Sequence Changes in a Minibinder Modelled Against a Bacterial Cupin Type-1 Domain-Containing Protein

The target was a cupin type-1 domain-containing protein from bacteria; the sequence used may be one domain of it.

Target sequence: MSGRLDGLRVERFFDDGTYPNSVLPLLLYEEALPRAQADAEAMEALFAANGWPPAWRASVFTYHHYHSTAHETLGVVRGSARLLLGGPEGREFDVEPGDVIVIPSGVAHRRLDSSGDFLVVGCYPPGQSWDLLRGEAGDRPTADHNIERVPLPRTDPVGGADGPLAKHWRVG

Starting binder, the first current lead: MDYSKLSREEMLDELEEMMREAYRGLNPEELAERFAEISKAAGRFDDEDIAILLAKLRAAVRNQRRDR

A model of the two together, with the target as the first chain:
Amino acid sequence: MSGRLDGLRVERFFDDGTYPNSVLPLLLYEEALPRAQADAEAMEALFAANGWPPAWRASVFTYHHYHSTAHETLGVVRGSARLLLGGPEGREFDVEPGDVIVIPSGVAHRRLDSSGDFLVVGCYPPGQSWDLLRGEAGDRPTADHNIERVPLPRTDPVGGADGPLAKHWRVG
Amino acid sequence: MDYSKLSREEMLDELEEMMREAYRGLNPEELAERFAEISKAAGRFDDEDIAILLAKLRAAVRNQRRDR
């Protein structure tokens, strides 16, 4: 099963001293599902069909955080938000239903603002589970070692086996 | 579940229960470390972020039950 791939944006966020971020780029699929069809069930079906088992439905934390033990995909299914990706020196993105964000392990993210009904579906590659790091003293270098060991996913959550993730998350 | 209808105290009580369920297989030292980590994080989150954390932990417990 494939979502729409023509809205793909590739964003890179580098280590800022506090937040490690990643050598892997963040992938933002604008309107991976058409906005009128992008409810939670449709988004979960897309991710499950593409080998990323849906994990939860929630909002995004209002503080900078990252996961050192898993890659994370978020699918927007209700409302809207402004997200700051890549830490305090990162970039702001406005997201709407149907947008999908593939967040490499290590890349900091937070919500700046949202509609009251903002909701995302979160998922991880099979066998990966999240930790929660907020950029505190002592998080590194253990976090960096974890990030280096997180396996690359076998599939793109939007495009499946033939999706663009494999190109962007591998050298060559 | 809509955690926005719970008081902060009620959310923290639910968080403690979900942590016990999610970490049932840990030895006492590992469990104490997890409780300390989550309690520290919860004390630094406002009510909205605690509700988000609860939603994620409840989903984790549900997923453990399916994998058994």

Every structure and every binding outcome reported here was computed from modelled complexes of target and binder; none was measured.

1. The first variant carried two mutations: tyrosine in place of Leu26, in a loop of the binder, and methionine in place of Glu37, on binder helix 2. Neither original residue had a steady contact with the target. Seemingly, the variant's predicted affinity for the target was higher than that of the starting design, and it became the current lead. Tyr26 formed a hydrogen bond with target Ser129, and Met37 packed against target Asp131, Leu132 and Leu133. Elsewhere, the side chain of binder Arg34 gained a hydrogen bond to the backbone of target Trp130. A likely reason is that both positions went from idle to engaged, though the two mutations were not separated.

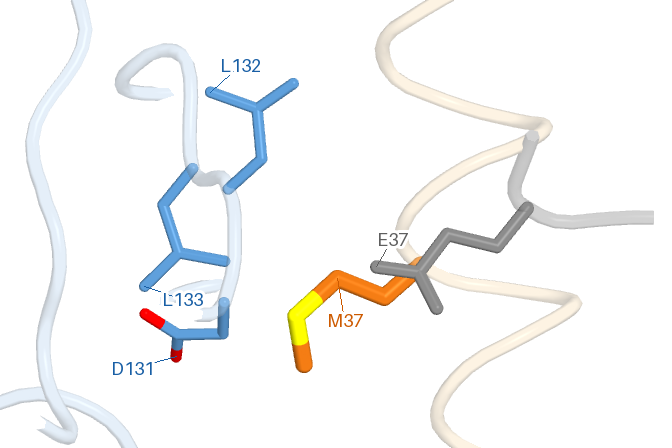
Close-up of methionine (orange) in place of Glu37 (gray) on the binder, with target residues Asp131, Leu132 and Leu133 in blue. Only one of the repeated predictions is pictured each time, with dashes for its possible hydrogen bonds; some don't hold up in repeat predictions, and the text doesn't count them.

2. The next variant had leucine in place of Asn63, on binder helix 3. The asparagine side chain had hydrogen-bonded to the backbone of target Ala55. Modelled in complex with the target, the variant was seemingly a weaker binder, and the current lead was kept. Leu63 only grazed Ala55, and the Arg34 hydrogen bond to Trp130 was also lost. The likely reason is polarity: a leucine side chain cannot form the hydrogen bond that asparagine had made.

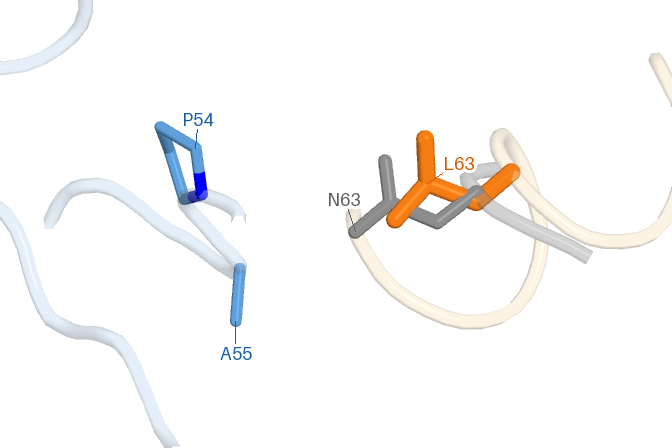
Close-up of leucine in place of Asn63 on the binder, with target residues Pro54 and Ala55.

3. This variant had phenylalanine in place of Lys56, on binder helix 3. The lysine had lain against target Trp56, Ala58, Phe61 and Trp130. Carrying this mutation, the binder was predicted to be impaired in binding relative to the current lead, which stayed in place. Phe56 packed against the same four target residues, so its own contacts do not explain the result. The visible losses were on helix 2, where Met37 no longer reached Leu132, Lys40 no longer packed on Glu136, and the backbone of Ala41 gave up a hydrogen bond to Arg134.

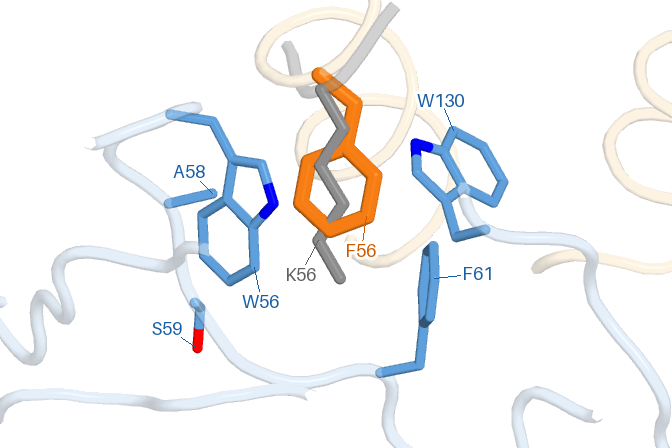
Close-up of phenylalanine in place of Lys56 on the binder, with target residues Trp56, Ala58, Ser59, Phe61 and Trp130.

4. Three mutations were combined: leucine in place of Ile38 on binder helix 2, and isoleucine in place of Leu53 and glycine in place of Ala59 on helix 3. Ile38 had brushed target Trp130 and Leu132, Leu53 had packed against Phe61 and Trp130, and Ala59 had rested on Trp56. The predicted effect on binding was neutral, and the current lead was retained. Ile53 kept only Phe61, Gly59 merely grazed Ala55, and Leu38 had no steady contact. The binder also shifted on the target, bringing helix 1 residues Glu16, Met19 and Tyr23 against Leu132, Trp130 and Ser129 while Arg34 and Met37 let go. These gains may have offset the losses.

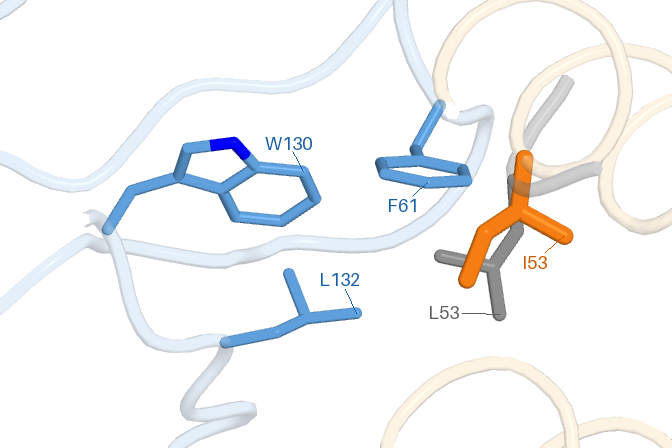
Close-up of isoleucine in place of Leu53 on the binder, with target residues Phe61, Trp130 and Leu132.

5. Lysine was placed at Asp49, on binder helix 3. The aspartate had packed against target Phe61, Thr62 and Tyr63, and had hydrogen-bonded to both the backbone and the side chain of Thr62. Seemingly, the variant's predicted affinity was far lower than that of the current lead, which was kept. Modelling gave no dependable placement for the variant, so no new contacts can be described. The likely reason is that a long, positively charged side chain could not stand in for a short, negatively charged one at Thr62.

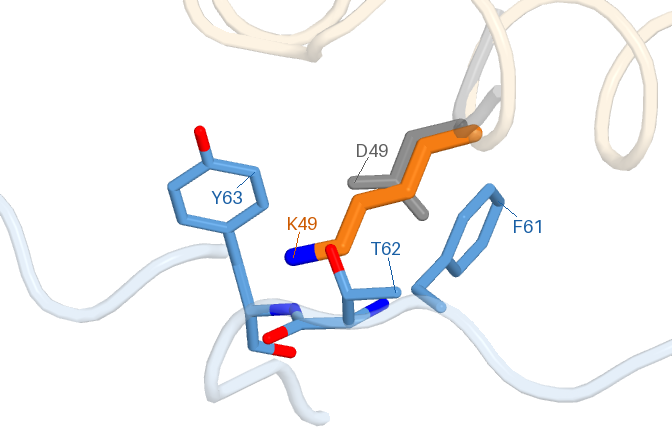
Close-up of lysine in place of Asp49 on the binder, with the variant laid onto the earlier design's pose and target residues Phe61, Thr62 and Tyr63 shown.

6. This variant combined alanine in place of Phe45 on binder helix 2 with alanine in place of Glu48 and methionine in place of Ile52 on helix 3. Phe45 had packed against target Phe61, Tyr63, Leu132 and Arg134; Glu48 had formed a salt bridge with Arg111; and Ile52 had packed against Ser59 and Phe61. Modelled with the target, the variant was seemingly a much weaker binder, and the lead did not change. Its position on the target could not be modelled reliably. Loss of the aromatic ring and of the negative charge may both have contributed, but the mutations were not tested apart.

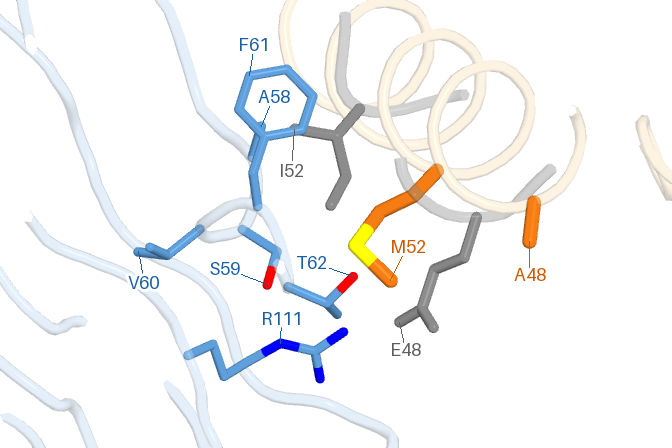
Close-up of methionine in place of Ile52 and alanine in place of Glu48 on the binder, with target residues Ala58, Ser59, Val60, Phe61, Thr62 and Arg111.

7. Glutamate in place of Arg34, on binder helix 2, was paired with methionine in place of Asp49, on helix 3. The Arg34 side chain had hydrogen-bonded to the backbone of target Trp130, and Asp49 had held Thr62 as described above. Carrying both mutations, the binder was predicted to be severely impaired relative to the current lead, which stayed. Again no trustworthy complex emerged. Methionine is uncharged and a poor substitute for aspartate's hydrogen bonding, which may explain part of the drop; the share due to Glu34 is unknown.

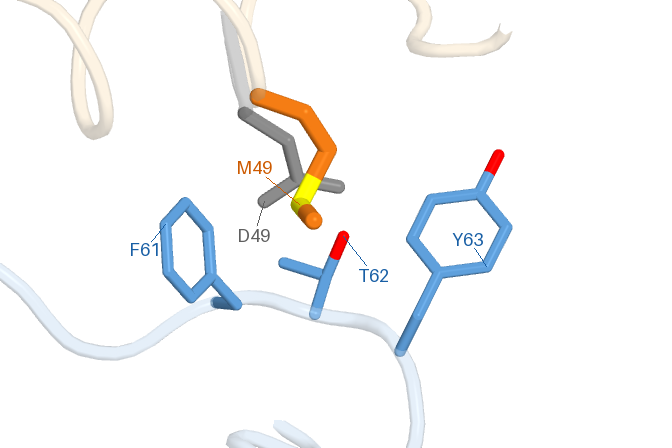
Close-up of methionine in place of Asp49 on the binder, with target residues Phe61, Thr62 and Tyr63.

8. Three mutations came together here: glutamine in place of Arg34 and phenylalanine in place of Lys40, both on binder helix 2, and phenylalanine in place of Lys56 on helix 3. Arg34 had bonded to the Trp130 backbone, Lys40 had formed a salt bridge with target Glu136, and Lys56 had packed against Trp56, Ala58, Phe61 and Trp130. The predicted effect was strongly unfavorable for binding, and the variant was set aside. The model was too uncertain to show new contacts. Phenylalanine cannot form the charge pair that Lys40 had made with Glu136, a possible factor among three changes.

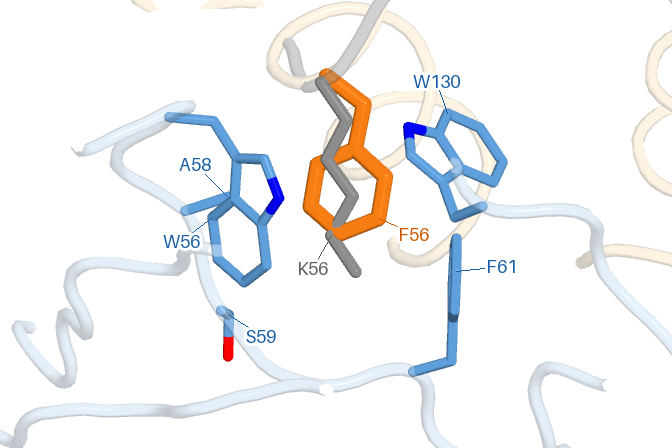
Close-up of phenylalanine in place of Lys56 on the binder, with target residues Trp56, Ala58, Ser59, Phe61 and Trp130.

9. Lysine replaced both Ile38 and Arg44 on binder helix 2, and glycine replaced Ala55 on helix 3. Ile38 had grazed target Trp130 and Leu132, and Ala55 had grazed Arg57 and Ala58. Arg44 had packed against Arg134 and Glu136, with a salt bridge to Glu136 and a backbone hydrogen bond to Arg134. Seemingly, the variant's predicted affinity was lower than the current lead's, and the lead was kept. Lys44 preserved the salt bridge and the backbone bond but not the packing on Arg134. Lys38 only brushed Trp130, and Gly55 had no steady contact. The Arg34 bond to Trp130 was lost too, and no single mutation can be held responsible.

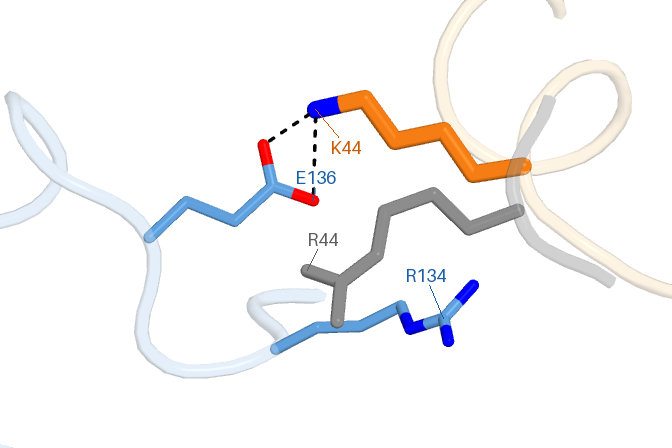
Close-up of lysine in place of Arg44 on the binder, with target residues Arg134 and Glu136.

10. This variant had leucine in place of Phe45 on binder helix 2, and threonine in place of Glu48 and tryptophan in place of Ile52 on helix 3. The original residues had packed against the Phe61 and Tyr63 region, paired with Arg111, and packed against Ser59 and Phe61, respectively. Modelled in complex with the target, the variant was seemingly a far weaker binder, and it was not carried forward. No reliable arrangement was found. Threonine has no charge to offer Arg111, which may have mattered, but the three effects remain entangled.

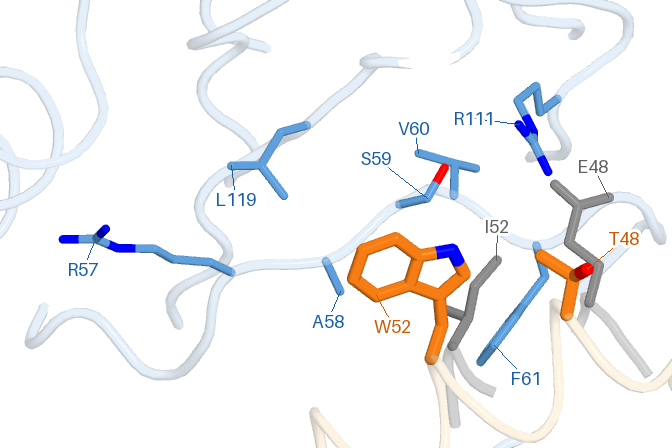
Close-up of tryptophan in place of Ile52 and threonine in place of Glu48 on the binder, with target residues Arg57, Ala58, Ser59, Val60, Phe61, Arg111 and Leu119.

11. Aspartate was placed at Arg34, on binder helix 2, whose side chain had hydrogen-bonded to the backbone of target Trp130. Carrying this single mutation, the binder was predicted to be impaired in binding relative to the current lead, which remained. Asp34 had no steady contact with the target, and the nearby packing of Met37 on Asp131 and Leu132 also disappeared. The likely reason is that the shorter side chain, with its charge reversed, did not replace arginine's contact.

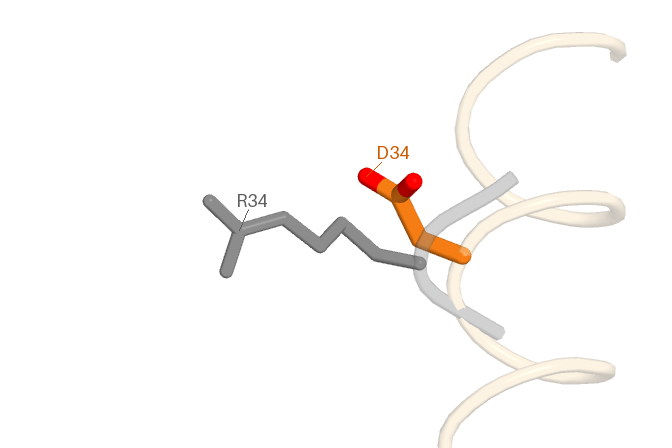
Close-up of aspartate in place of Arg34, with the old binder laid onto the new pose and no target residue close enough to be drawn.

12. Three helix 2 mutations were combined on the binder: serine in place of Arg34, leucine in place of Ala41 and tyrosine in place of Phe45. Arg34 had bonded to the Trp130 backbone. Ala41 had packed against target Leu132 and Arg134 and made a backbone hydrogen bond to Arg134, while Phe45 had packed against Phe61, Tyr63, Leu132 and Arg134. The predicted effect was unfavorable for binding, and the lead stayed as it was. Ser34 and Leu41 had no steady contact, and Tyr45 kept only Tyr63. The broad loss of helix 2 contacts fits the result, without showing which mutation began it.

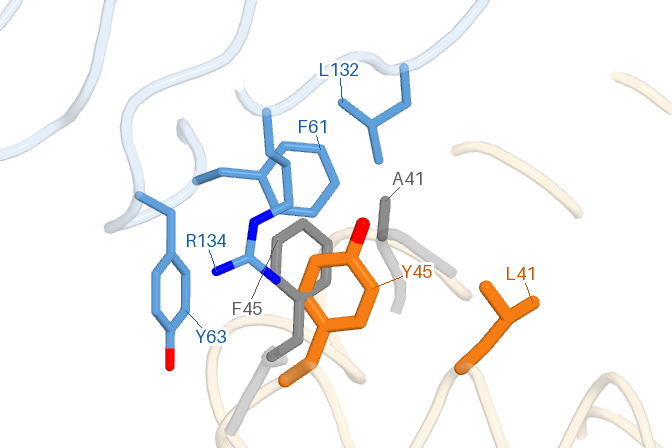
Close-up of tyrosine in place of Phe45 and leucine in place of Ala41 on the binder, with target residues Phe61, Tyr63, Leu132 and Arg134.

13. Tyrosine in place of Asp46, in a binder loop, was paired with arginine in place of Lys56, on helix 3. Asp46 had just touched target Tyr63, while Lys56 had packed against Trp56, Ala58, Phe61 and Trp130. Seemingly, the variant's predicted affinity was lower than that of the current lead, which was retained. Tyr46 packed against Tyr63, and the Arg56 side chain gained a hydrogen bond to the backbone of Ser59. However, Arg56 no longer packed against Ala58 or Trp130. That lost packing may have outweighed the gains, though the pair was not separated.

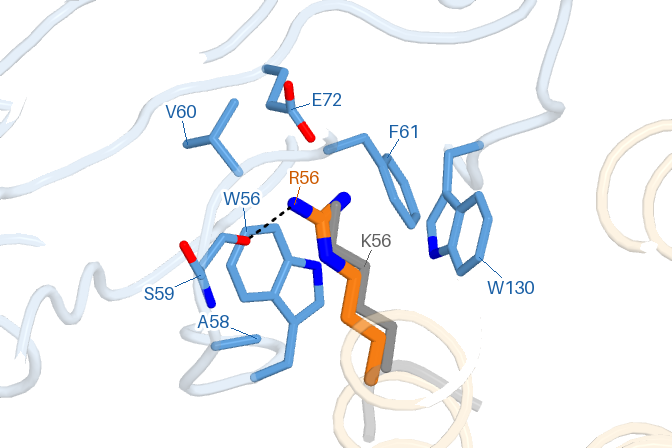
Close-up of arginine in place of Lys56 on the binder, with target residues Trp56, Ala58, Ser59, Val60, Phe61, Glu72 and Trp130.

14. On binder helix 2, glutamine replaced both Arg34 and Ile38, and glutamate replaced Lys40. Arg34 had bonded to the backbone of target Trp130, Ile38 had brushed Trp130 and Leu132, and Lys40 had paired with Glu136. Modelled with the target, the variant was seemingly a weaker binder, and it was not adopted. Gln34 barely met Trp130, Gln38 touched what Ile38 had touched, and Glu40 had no steady contact. Ala41 also lost its contacts with Leu132 and Arg134. Glutamate carries the same charge as Glu136, so repulsion is one plausible contributor.

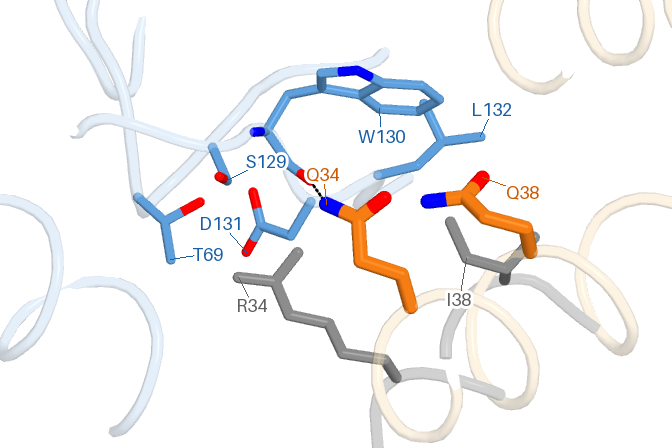
Close-up of glutamine in place of Arg34 and Ile38 on the binder, with target residues Thr69, Ser129, Trp130, Asp131 and Leu132.

15. Two helix 3 mutations were joined: lysine in place of Glu48 and arginine in place of Lys56. Glu48 had formed a salt bridge with target Arg111, and Lys56 had packed against Trp56, Ala58, Phe61 and Trp130. Carrying both, the binder was predicted to be impaired relative to the current lead, which was kept. The binder shifted so that Glu16, Met19 and Tyr23 of helix 1 reached Leu132 and Trp130, while Arg34 and Met37 let go. Arg56 again packed against Trp56 and Phe61 and bonded to the Ser59 backbone. Lys48 now sat near Arg111, and repulsion between the two positive charges is a likely part of the cause.

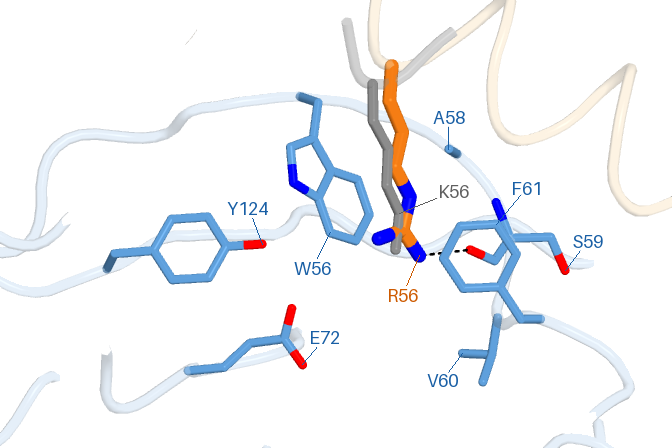
Close-up of arginine in place of Lys56 on the binder, with target residues Trp56, Ala58, Ser59, Val60, Phe61, Glu72 and Tyr124.

16. Phenylalanine in place of Met37, on binder helix 2, was paired with aspartate in place of Glu48, on helix 3. Met37 had packed against target Asp131, Leu132 and Leu133, and Glu48 had paired with Arg111. The predicted effect was unfavorable for binding, and the current lead held. Asp48 kept the salt bridge, as its like charge would suggest, but Phe37 had no steady contact. Contacts from Arg34, Lys40 and Ala41 were also lost, while Ile52 gained packing on Val60. The helix 2 losses probably mattered more than the change at position 48, but this was not isolated.

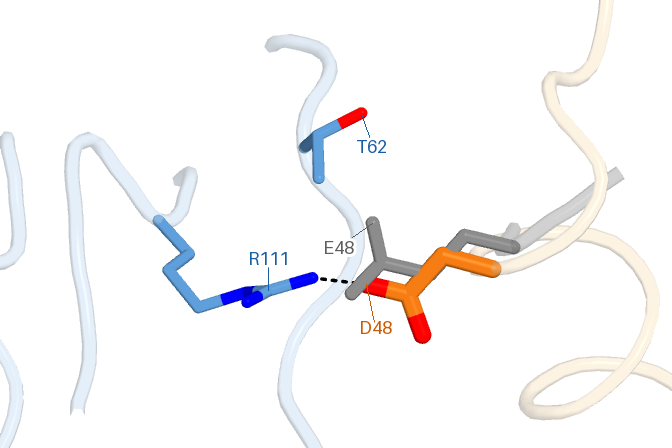
Close-up of aspartate in place of Glu48 on the binder, with target residues Thr62 and Arg111.

17. Glutamate was placed at Ala41, on binder helix 2. The alanine had packed against target Leu132 and Arg134 and made a backbone hydrogen bond to Arg134. Seemingly, the variant's predicted affinity was higher than that of the current lead, and it became the new lead. Glu41 itself had no steady contact. Instead, the binder shifted: Glu16 on helix 1 packed against Leu132 and formed a salt bridge with Arg134, and Met19 packed against Trp130. The Arg34 and Met37 contacts were given up. The new pairing of opposite charges at Arg134 may account for the gain, but the contacts do not show how Glu41 prompted the shift.

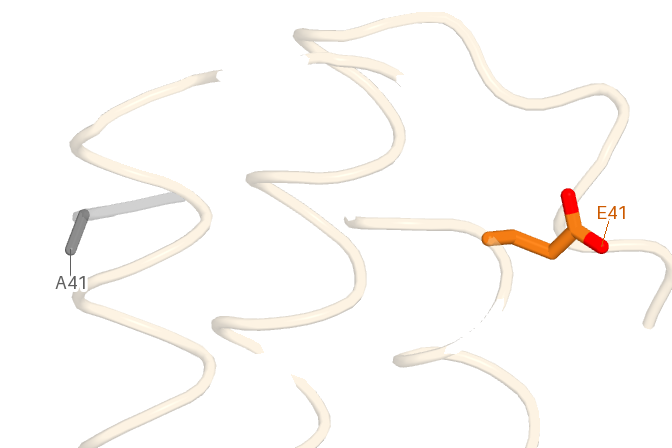
Close-up of glutamate in place of Ala41, with the old binder laid onto the new pose and no target residue close enough to be drawn.

18. Starting from this lead, three helix 3 mutations were combined: tyrosine in place of Asp49, phenylalanine in place of Lys56 and tryptophan in place of Ala59. Asp49 had held target Thr62, Lys56 had packed against Trp56, Ala58, Phe61 and Trp130, and Ala59 had rested on Trp56. Modelled in complex with the target, the variant was seemingly a far weaker binder, and the lead was unchanged. No credible placement was obtained. Three bulky aromatic side chains may have been too large for this closely packed helix, though their separate effects are unknown.

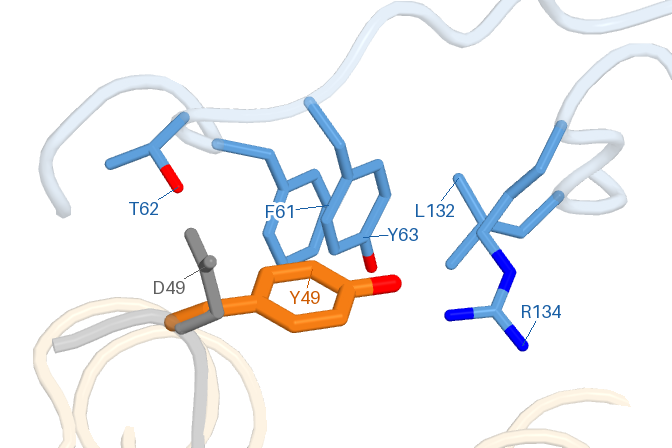
Close-up of tyrosine in place of Asp49 on the binder, with the variant laid onto the earlier design's pose and target residues Phe61, Thr62, Tyr63, Leu132 and Arg134 shown.

19. This variant carried valine in place of Ile38 and arginine in place of Gly43, both on binder helix 2, with methionine in place of Lys56 on helix 3. Ile38 and Gly43 had no steady target contact in the current lead, whereas Lys56 had packed against Trp56, Ala58, Phe61 and Trp130. Carrying the three mutations, the binder was predicted to be improved in binding relative to the current lead, and it took over as lead. Val38 and Arg43 remained without steady contact. Met56 packed against Trp56, Phe61 and Trp130, while on helix 1 Glu16 and Arg20 gained packing on Trp130 and Tyr23 moved from Ser129 to Tyr124. An uncharged, flexible side chain probably suits these aromatic neighbors, but the mutations were not separated.

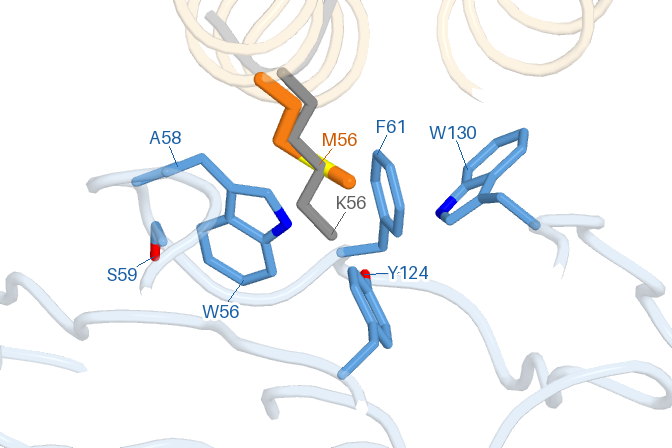
Close-up of methionine in place of Lys56 on the binder, with target residues Trp56, Ala58, Ser59, Phe61, Tyr124 and Trp130.

The last variant was the overall best, with predicted binding far stronger than that of the starting design and a confidently modelled interface.

Final binder sequence: MDYSKLSREEMLDELEEMMREAYRGYNPEELAERFAMVSKEARRFDDEDIAILLAMLRAAVRNQRRDR

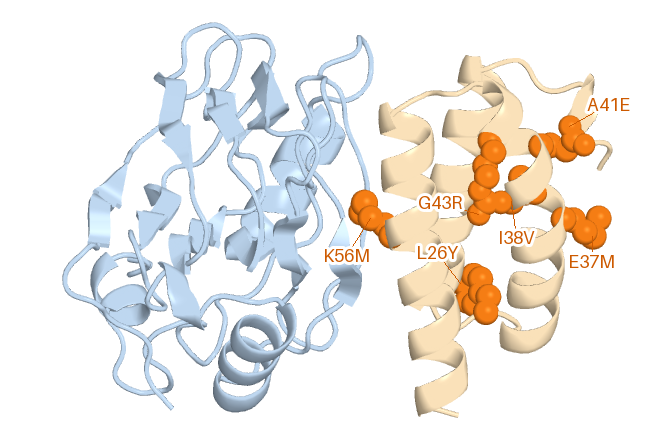
The whole final complex, with the target in pale blue, the binder in pale orange, and the side chains that differ from the starting design as orange spheres.

What the predictions favor is a binder that meets this target with helices 1 and 3. On helix 3, position 49 calls for aspartate, which hydrogen-bonds to target Thr62. Lysine alone was predicted to be far worse there, as were combinations containing methionine or tyrosine. Position 48 favors a negative charge facing Arg111; variants with alanine, threonine or lysine all fared worse, though always alongside other mutations. Position 63 favors asparagine, whose side chain reaches the Ala55 backbone, over leucine.

Between these polar contacts, the target offers a greasy, aromatic surface. Ile52 and Leu53 cover Phe61 and its neighbors, and Ala59 rests on Trp56. At position 56, methionine appeared in the best design, while phenylalanine alone was unfavorable in the earlier pose and arginine was unfavorable in both pairs tested. Methionine's own share remains unproven.

On helix 1, Glu9 and Glu16 pair with Arg134, while Met19, Arg20 and Tyr23 pack around Trp130. These positions were never mutated, so their preferences are inferred from contacts alone. Reaching this surface was not sufficient: similar helix 1 contacts also appeared in a variant predicted to be neutral and in one predicted to be weaker.

Helix 2 advice depends on the pose. Replacing Arg34 was unfavorable while it touched Trp130, yet the best design no longer uses that contact. The predictions favor avoiding positive charge beside Arg111, loss of the aspartate at Thr62, and several bulky replacements at once on helix 3.